Researcher: The target is an ArsR/SmtB family transcription factor from Fibrella forsythiae: MPYQPTSTFEQAAYLLKGIAHPLRMQILKLLEQTPGLSVTDLMDRLQAEQSLVSHHLTRMRRKGLVVAEREGKNAYYSLSDQRFVTIIDLILDSRQLKALLGKAARGLAT

The starting nanobody, numbered sequentially, is: QVQLQESGGGVVGPGGSLRLACAFSGRTDGIFVIAWFRQTPGEERDFVAAIFWSSGITSYGDFVEGRFTITRDNAKNTVNLQMNFLKPEDTADYYCAAFEIPGFEVTAQYWGQGTQVTVSS

Predicted starting complex, target first:
């Protein structure tokens, strides 16, 4: 019996809308590299206020982009699916990445 | 700090192949991209290929035209550049570099010493 899910594009669009924010993209990249970060860990790495980071994490968790595990009074966040970061990297695999690295290579300070 | 060492350069005829390797050591806390650049005397370094270390997503310079393939081995901390269908225009010093790009800005870069590739007719 053949199976072809015809509604997958609506679900894909919903998830992409959830990713489409600069701070959320940075959060996802950090969690790919280091799973299990607290709000404080993310604040420090993002140079962002607690309320802003918590706001985005709450929305991202509700949309299924991250999962939270509680340990004591702290919550620790991880990616729910590695594919969310793959999408971000494909977008960053644009002319802009080539220009960014090329500019750095030409204007070197070690 | 990150240290890089290239190997695999040499002399090959037109249409030939070479495989460059970049071994790196050290730790980085940021988003980490490894790239290959090439340079001929009197010219600026030219972008060849890059790979996001953690995801494996790749990018190539326009002149590559599908002839080169960048790959990584996370277990061995190595990046390889398979170079096929080489042309005399590919003759250059090839450099491996590592970039930390938190927030899509380069905050640190590390360079190898280079390996010479010569394509002679």

Modeller: Every structure and binding effect here is computed, not measured.

Researcher: Does binding survive G30L, in CDR1, intact?

Modeller: Yes, predicted binding is about the same. The starting binder has no reliable pose, while the new leucine hydrogen-bonds to target Gln33 through its backbone. That brings no clear gain, so the start remains the parent.

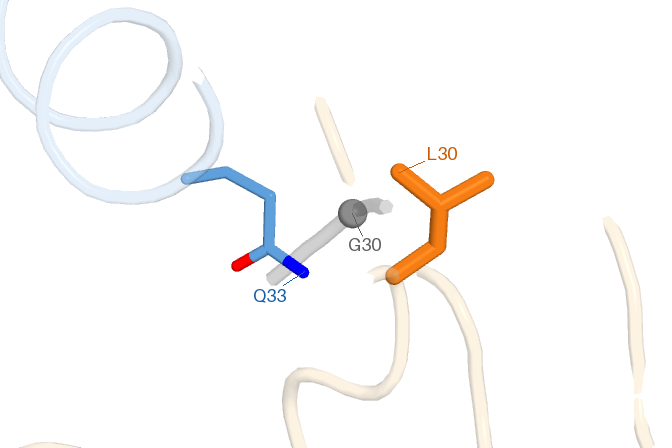
G30L near Gln33, with the old binder overlaid on the new pose, the old side chain gray, the new orange and target residues blue. Here and below, any dashes link polar atoms that lie close in one sampled model; the discussion ignores those that don't recur across predictions.

Researcher: Would you expect S59L in CDR2 with Q109W in CDR3 to destabilise the complex?

Modeller: Yes, it is likely destabilised. Neither this design nor the parent docks convincingly, so contacts cannot say why. Both mutations are dropped.

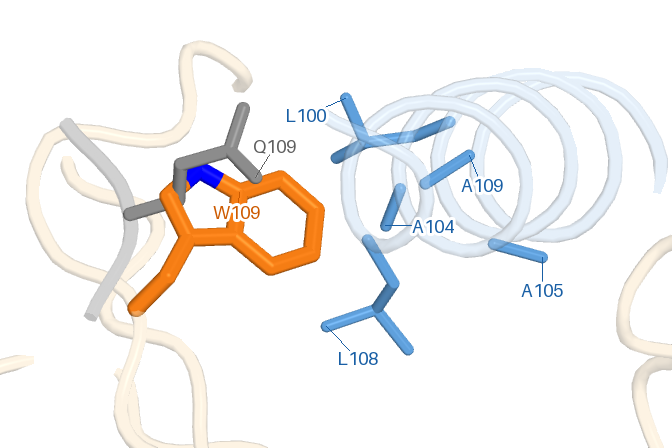
Q109W with target Leu100, Ala104 and Ala105.

Researcher: How does S55K, in CDR2, affect recognition of the target?

Modeller: Predicted recognition suffers. A small hydroxyl side chain becomes long and positive, but with no dependable pose for either, the cause is unclear. The parent stays.

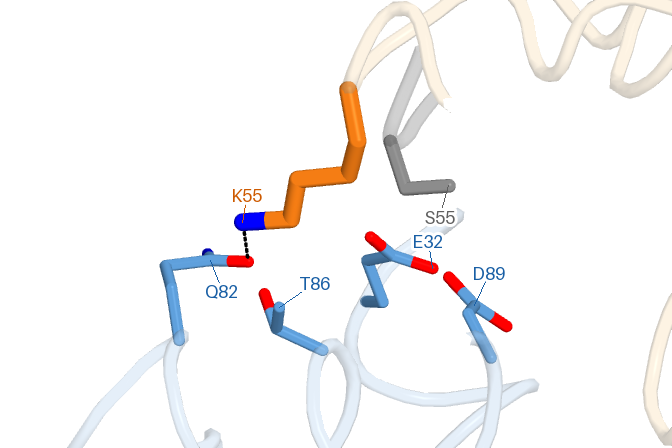
S55K with target Glu32, Thr86 and Asp89.

Researcher: Does the G103L design, altered in CDR3, bind more tightly or more loosely than the parent?

Modeller: More tightly, by prediction. A pose emerges with the leucine against target Gln26. Glycine has no side chain, so leucine probably adds packing surface and may steady the loop. This becomes the parent.

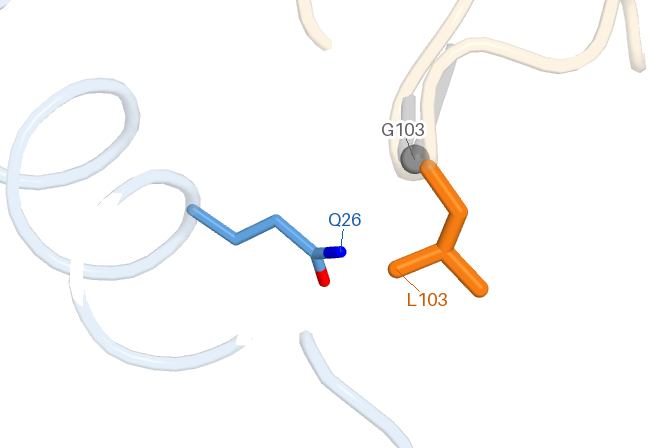
G103L with target Gln26.

Researcher: Are F52G and I57T, both in CDR2, expected to increase affinity?

Modeller: No, a large decrease is expected, and the pose becomes uncertain. In the parent, binder Phe52 lies against target Asp89, Leu92 and Leu97, and binder Ile57 against Thr86, Asp89 and Leu90. Removing the ring and making its partner polar plausibly strips away the cover for those leucines. Neither is kept.

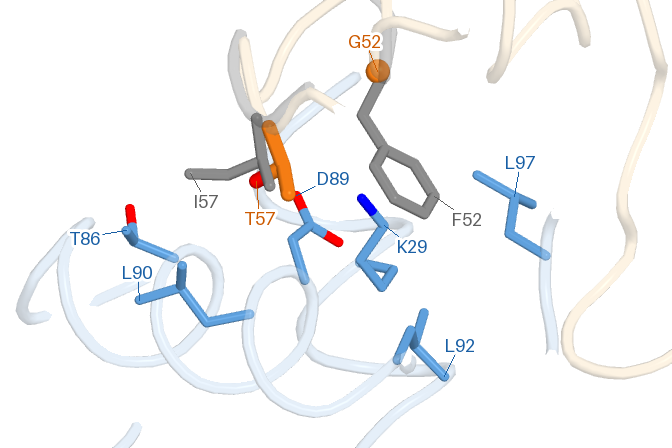
F52G and I57T overlaid on the parent's pose, with target Asp89, Leu90, Leu92 and Leu97.

Researcher: Does binding survive S54I in CDR2 plus F104Y in CDR3?

Modeller: No, it is predicted to weaken sharply, leaving no trustworthy pose. Binder Ser54 sits against target Glu32, and binder Phe104 among Leu92, Gln96, Leu97 and Leu100. Either a greasy group beside a charge or a hydroxyl among leucines could be costly. The parent stands.

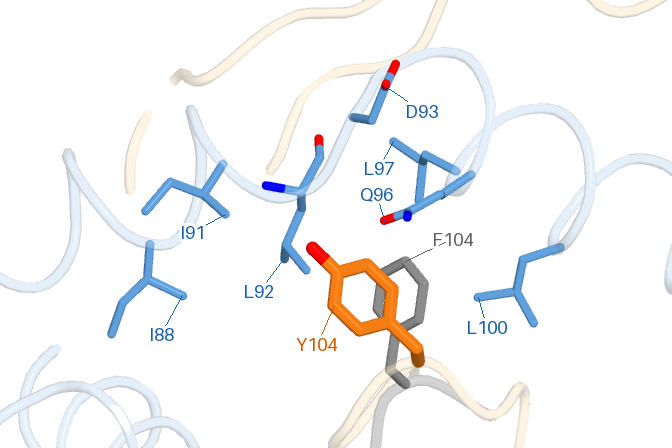
F104Y overlaid on the parent's pose, with target Leu92, Gln96, Leu97 and Leu100.

Researcher: Would you expect F32N in CDR1 with S59N in CDR2 to destabilise the complex?

Modeller: No, it is likely stabilised. Binder position 32 only grazes target Gln33 before and after, but Asn59 settles against target Ser94 and Leu97, which serine hardly reached. The backbones of binder Gly30 and Tyr60 gain hydrogen bonds to Gln33 and Lys98 respectively. The loops may seat better, though neither mutation can take sole credit. Both join the parent.

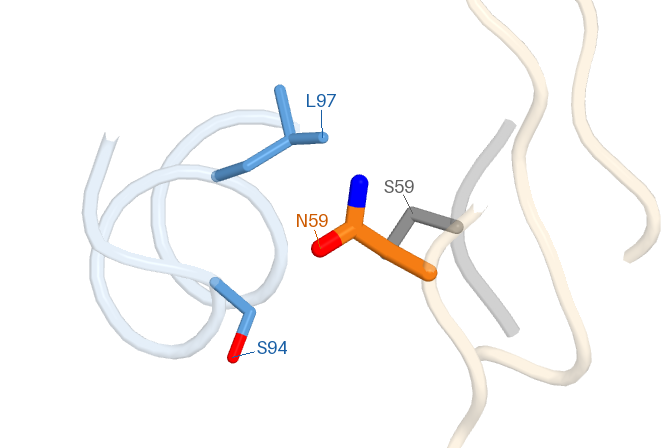
S59N with target Ser94 and Leu97.

Researcher: What does G30L do to recognition in this parent?

Modeller: Predicted recognition improves. Like glycine, leucine makes the backbone hydrogen bond to target Gln33, and it adds side-chain packing there. It was neutral earlier, so it perhaps pays off only once the other loops hold the binder in place. It is carried forward.

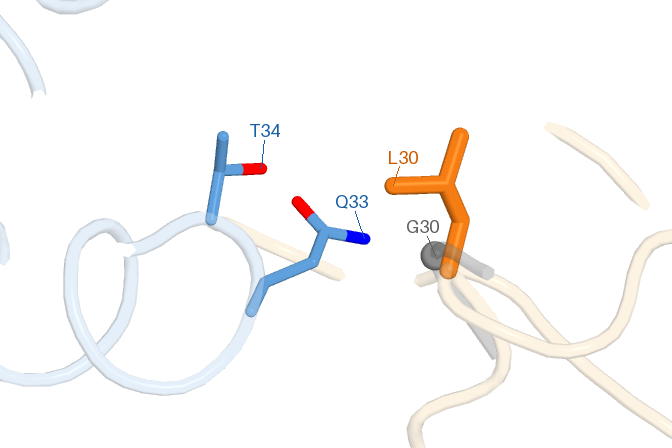
G30L with target Gln33 and Thr34.

Researcher: With S55D and L103Y, is binding tighter or looser?

Modeller: Far looser in the model. Binder Ser55 touches target Thr86 and hydrogen-bonds to Asp89, while binder Leu103 rests on target Gln26, Leu30 and Leu46. Neither replacement holds a lasting contact. The binder gains contacts around target Leu92, Ser94 and Leu101, but its Leu30 lets go of Gln33. Aspartate may be repelled by Asp89, and tyrosine may be too bulky. Both are discarded.

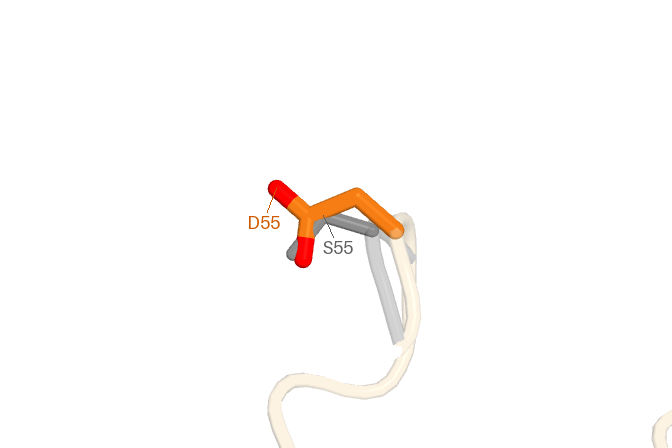
S55D with the old binder overlaid on the new pose, and no target residue near enough to draw.

Researcher: Is N59L expected to increase affinity?

Modeller: No, a decrease is expected. Leucine keeps asparagine's contact with target Leu97 but trades Ser94 for Lys98, and binder Ile101 loses target Leu100. This partly polar spot seems to suit an amide better than a hydrocarbon. Asn59 stays.

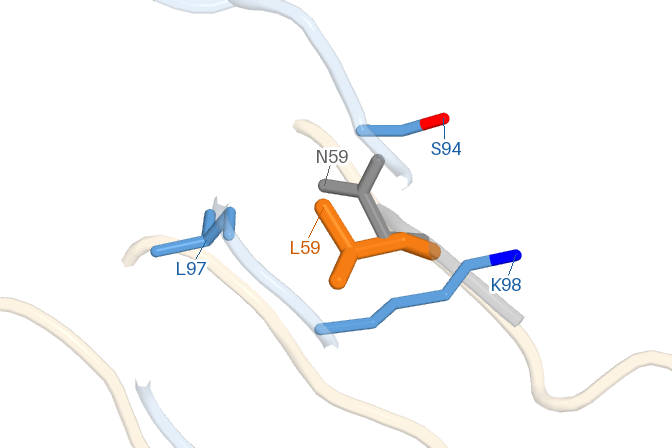
N59L with target Ser94, Leu97 and Lys98.

Researcher: Does binding survive F52R together with I101V in CDR3?

Modeller: No, the modelled binding is much weaker. Arginine keeps phenylalanine's contact with target Asp89 but loses Leu97, and the shorter valine only brushes target Leu100 and Leu101, where isoleucine pressed on Leu100. Binder Ser55 also loses its hydrogen bond to Asp89. A positive charge beside that acid apparently cannot make up for the lost packing. The parent is unchanged.

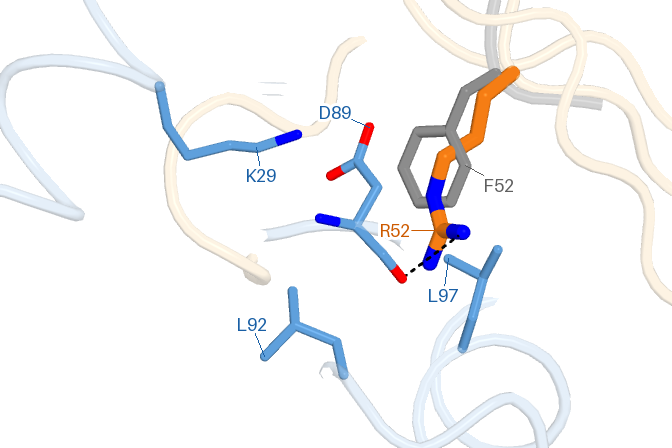
F52R with target Lys29, Asp89, Leu92 and Leu97.

Researcher: Would you expect I57V with L103I to destabilise the complex?

Modeller: No, it is likely stabilised. Val57 keeps target Asp89 and Leu90 but gives up Thr86, and Ile103 keeps target Gln26 and Leu30 but gives up Leu46. Binder Ser55 packs less against Asp89, while binder Pro102 gains Gln33. These contacts don't readily explain the gain, though both side chains stay hydrophobic and may simply fit better. This is the new parent.

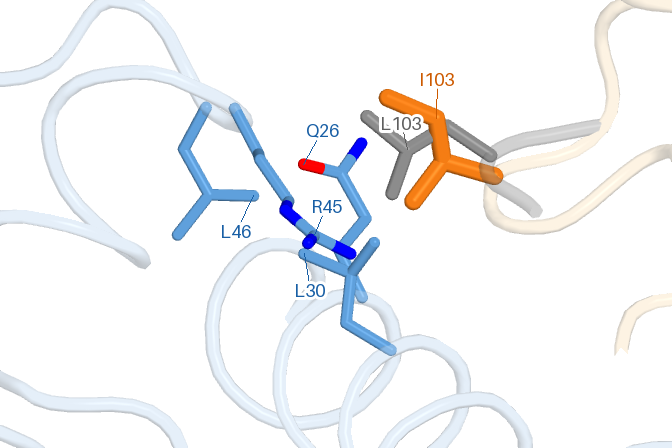
L103I with target Gln26, Leu30, Arg45 and Leu46.

Researcher: How does L30I in the binder affect recognition?

Modeller: Predicted recognition suffers. The backbone hydrogen bond to target Gln33 remains, but the side-chain packing goes. Gln33 also loses its contact with binder Pro102 and a hydrogen bond that binder Asn32 makes in this parent. Branching nearer the backbone may disturb this cluster, so leucine is retained.

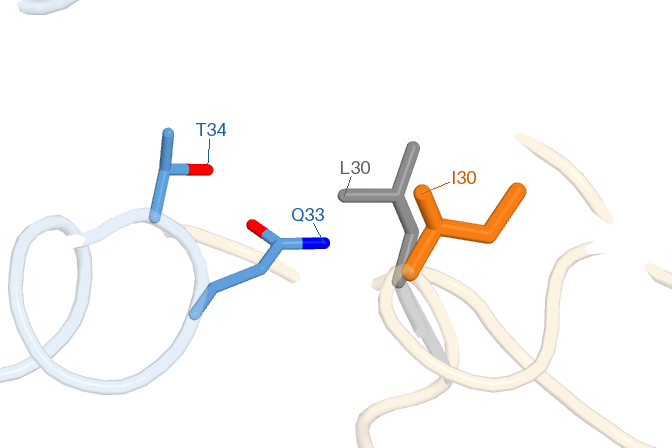
L30I with target Gln33 and Thr34.

Researcher: Do P102Y and F104Y, both in CDR3, make binding tighter or looser?

Modeller: Much looser, the predictions say. Tyr102 keeps proline's contact with target Leu30 but swaps Gln33 for Arg45. Tyr104 holds only target Leu92, losing Gln96, Leu97 and Leu100. Losing proline may reshape the loop, and the hydroxyl at 104 may be awkward to bury. Both F104Y designs fare badly, but neither isolates it. The parent stays.

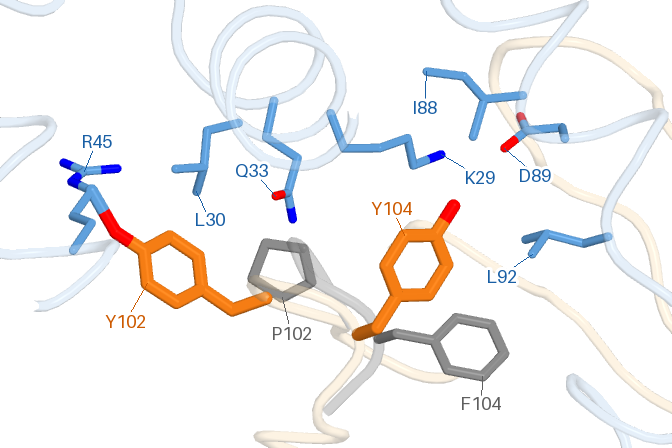
P102Y and F104Y with target Leu30, Gln33, Arg45 and Leu92.

Researcher: Is N32L expected to increase affinity?

Modeller: No, a large decrease is expected, with no reliable pose left. Leucine is close to asparagine in size but cannot make its side-chain hydrogen bond to target Gln33, so polarity is probably what matters. Asn32 is kept.

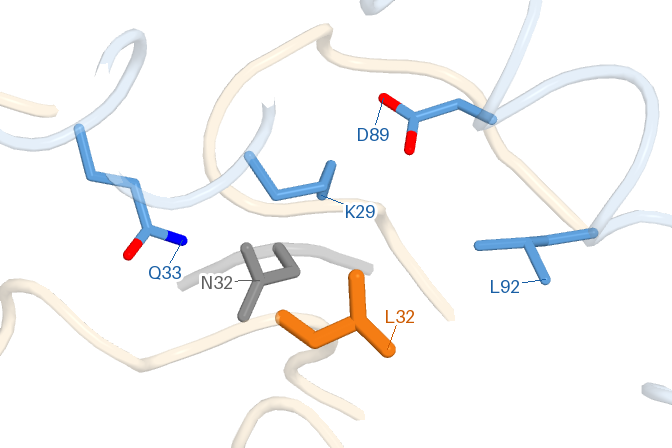
N32L with target Lys29, Gln33, Asp89 and Leu92.

Researcher: Does binding survive S54L with F99Y in CDR3?

Modeller: No, it is predicted to weaken. Leu54 touches target Glu32 as serine did, and Tyr99 keeps phenylalanine's packing on target Leu101 while adding a hydrogen bond to its backbone. But binder Asn32 loses its bond to Gln33, Pro102 its contact there, and Asp62 its salt bridge with target Lys98. Those losses seem to outweigh the new bond, and neither mutation is kept.

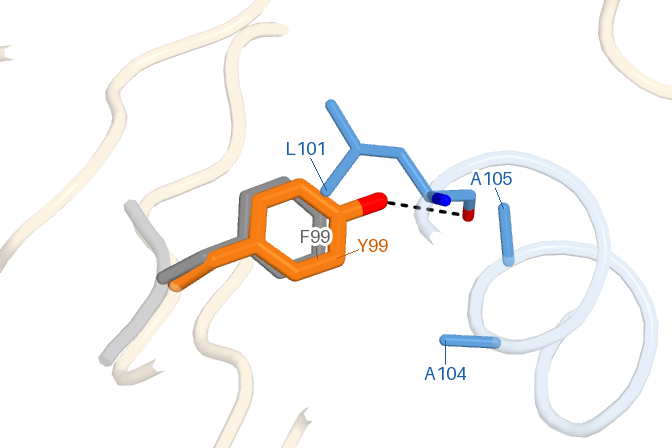
F99Y with target Leu101, Ala104 and Ala105.

Researcher: Which design is best overall?

Modeller: The one that adds I57V and L103I. Relative to the start it carries G30L, F32N, I57V, S59N and G103I, with far better predicted binding and a confident interface: QVQLQESGGGVVGPGGSLRLACAFSGRTDLINVIAWFRQTPGEERDFVAAIFWSSGVTNYGDFVEGRFTITRDNAKNTVNLQMNFLKPEDTADYYCAAFEIPIFEVTAQYWGQGTQVTVSS

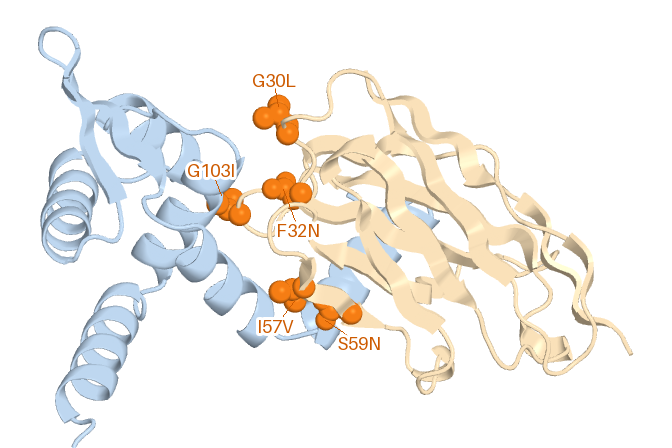
The final complex, target pale blue and binder pale orange, with side chains that differ from the start as orange spheres.

Researcher: What does this target want from a binder?

Modeller: The predictions favour hydrophobic cover for its helical leucines: binder Phe52 and Phe104 around target Leu97, Val57 on Leu90, Ile101 on Leu100, Phe99 on Leu101, and a medium aliphatic residue at 103 against target Gln26 and Leu30.

They also favour well-placed polar partners. Target Gln33 is held by binder Leu30, Asn32 and Pro102, Asp89 takes a hydrogen bond from binder Ser55, and Ser94 meets binder Asn59. The framework helps too, with Phe37 and Trp111 on target Ala105 and salt bridges from Asp62 and Glu44 to target Lys98 and Arg106.

They disfavour leucine at binder positions 32 and 59, isoleucine at 30 and lysine at 55. On evidence from paired mutations only, they also discourage aspartate at 55, losing Phe52, bulky hydrophobic residues at 54, and tyrosine at 102, 103 or 104.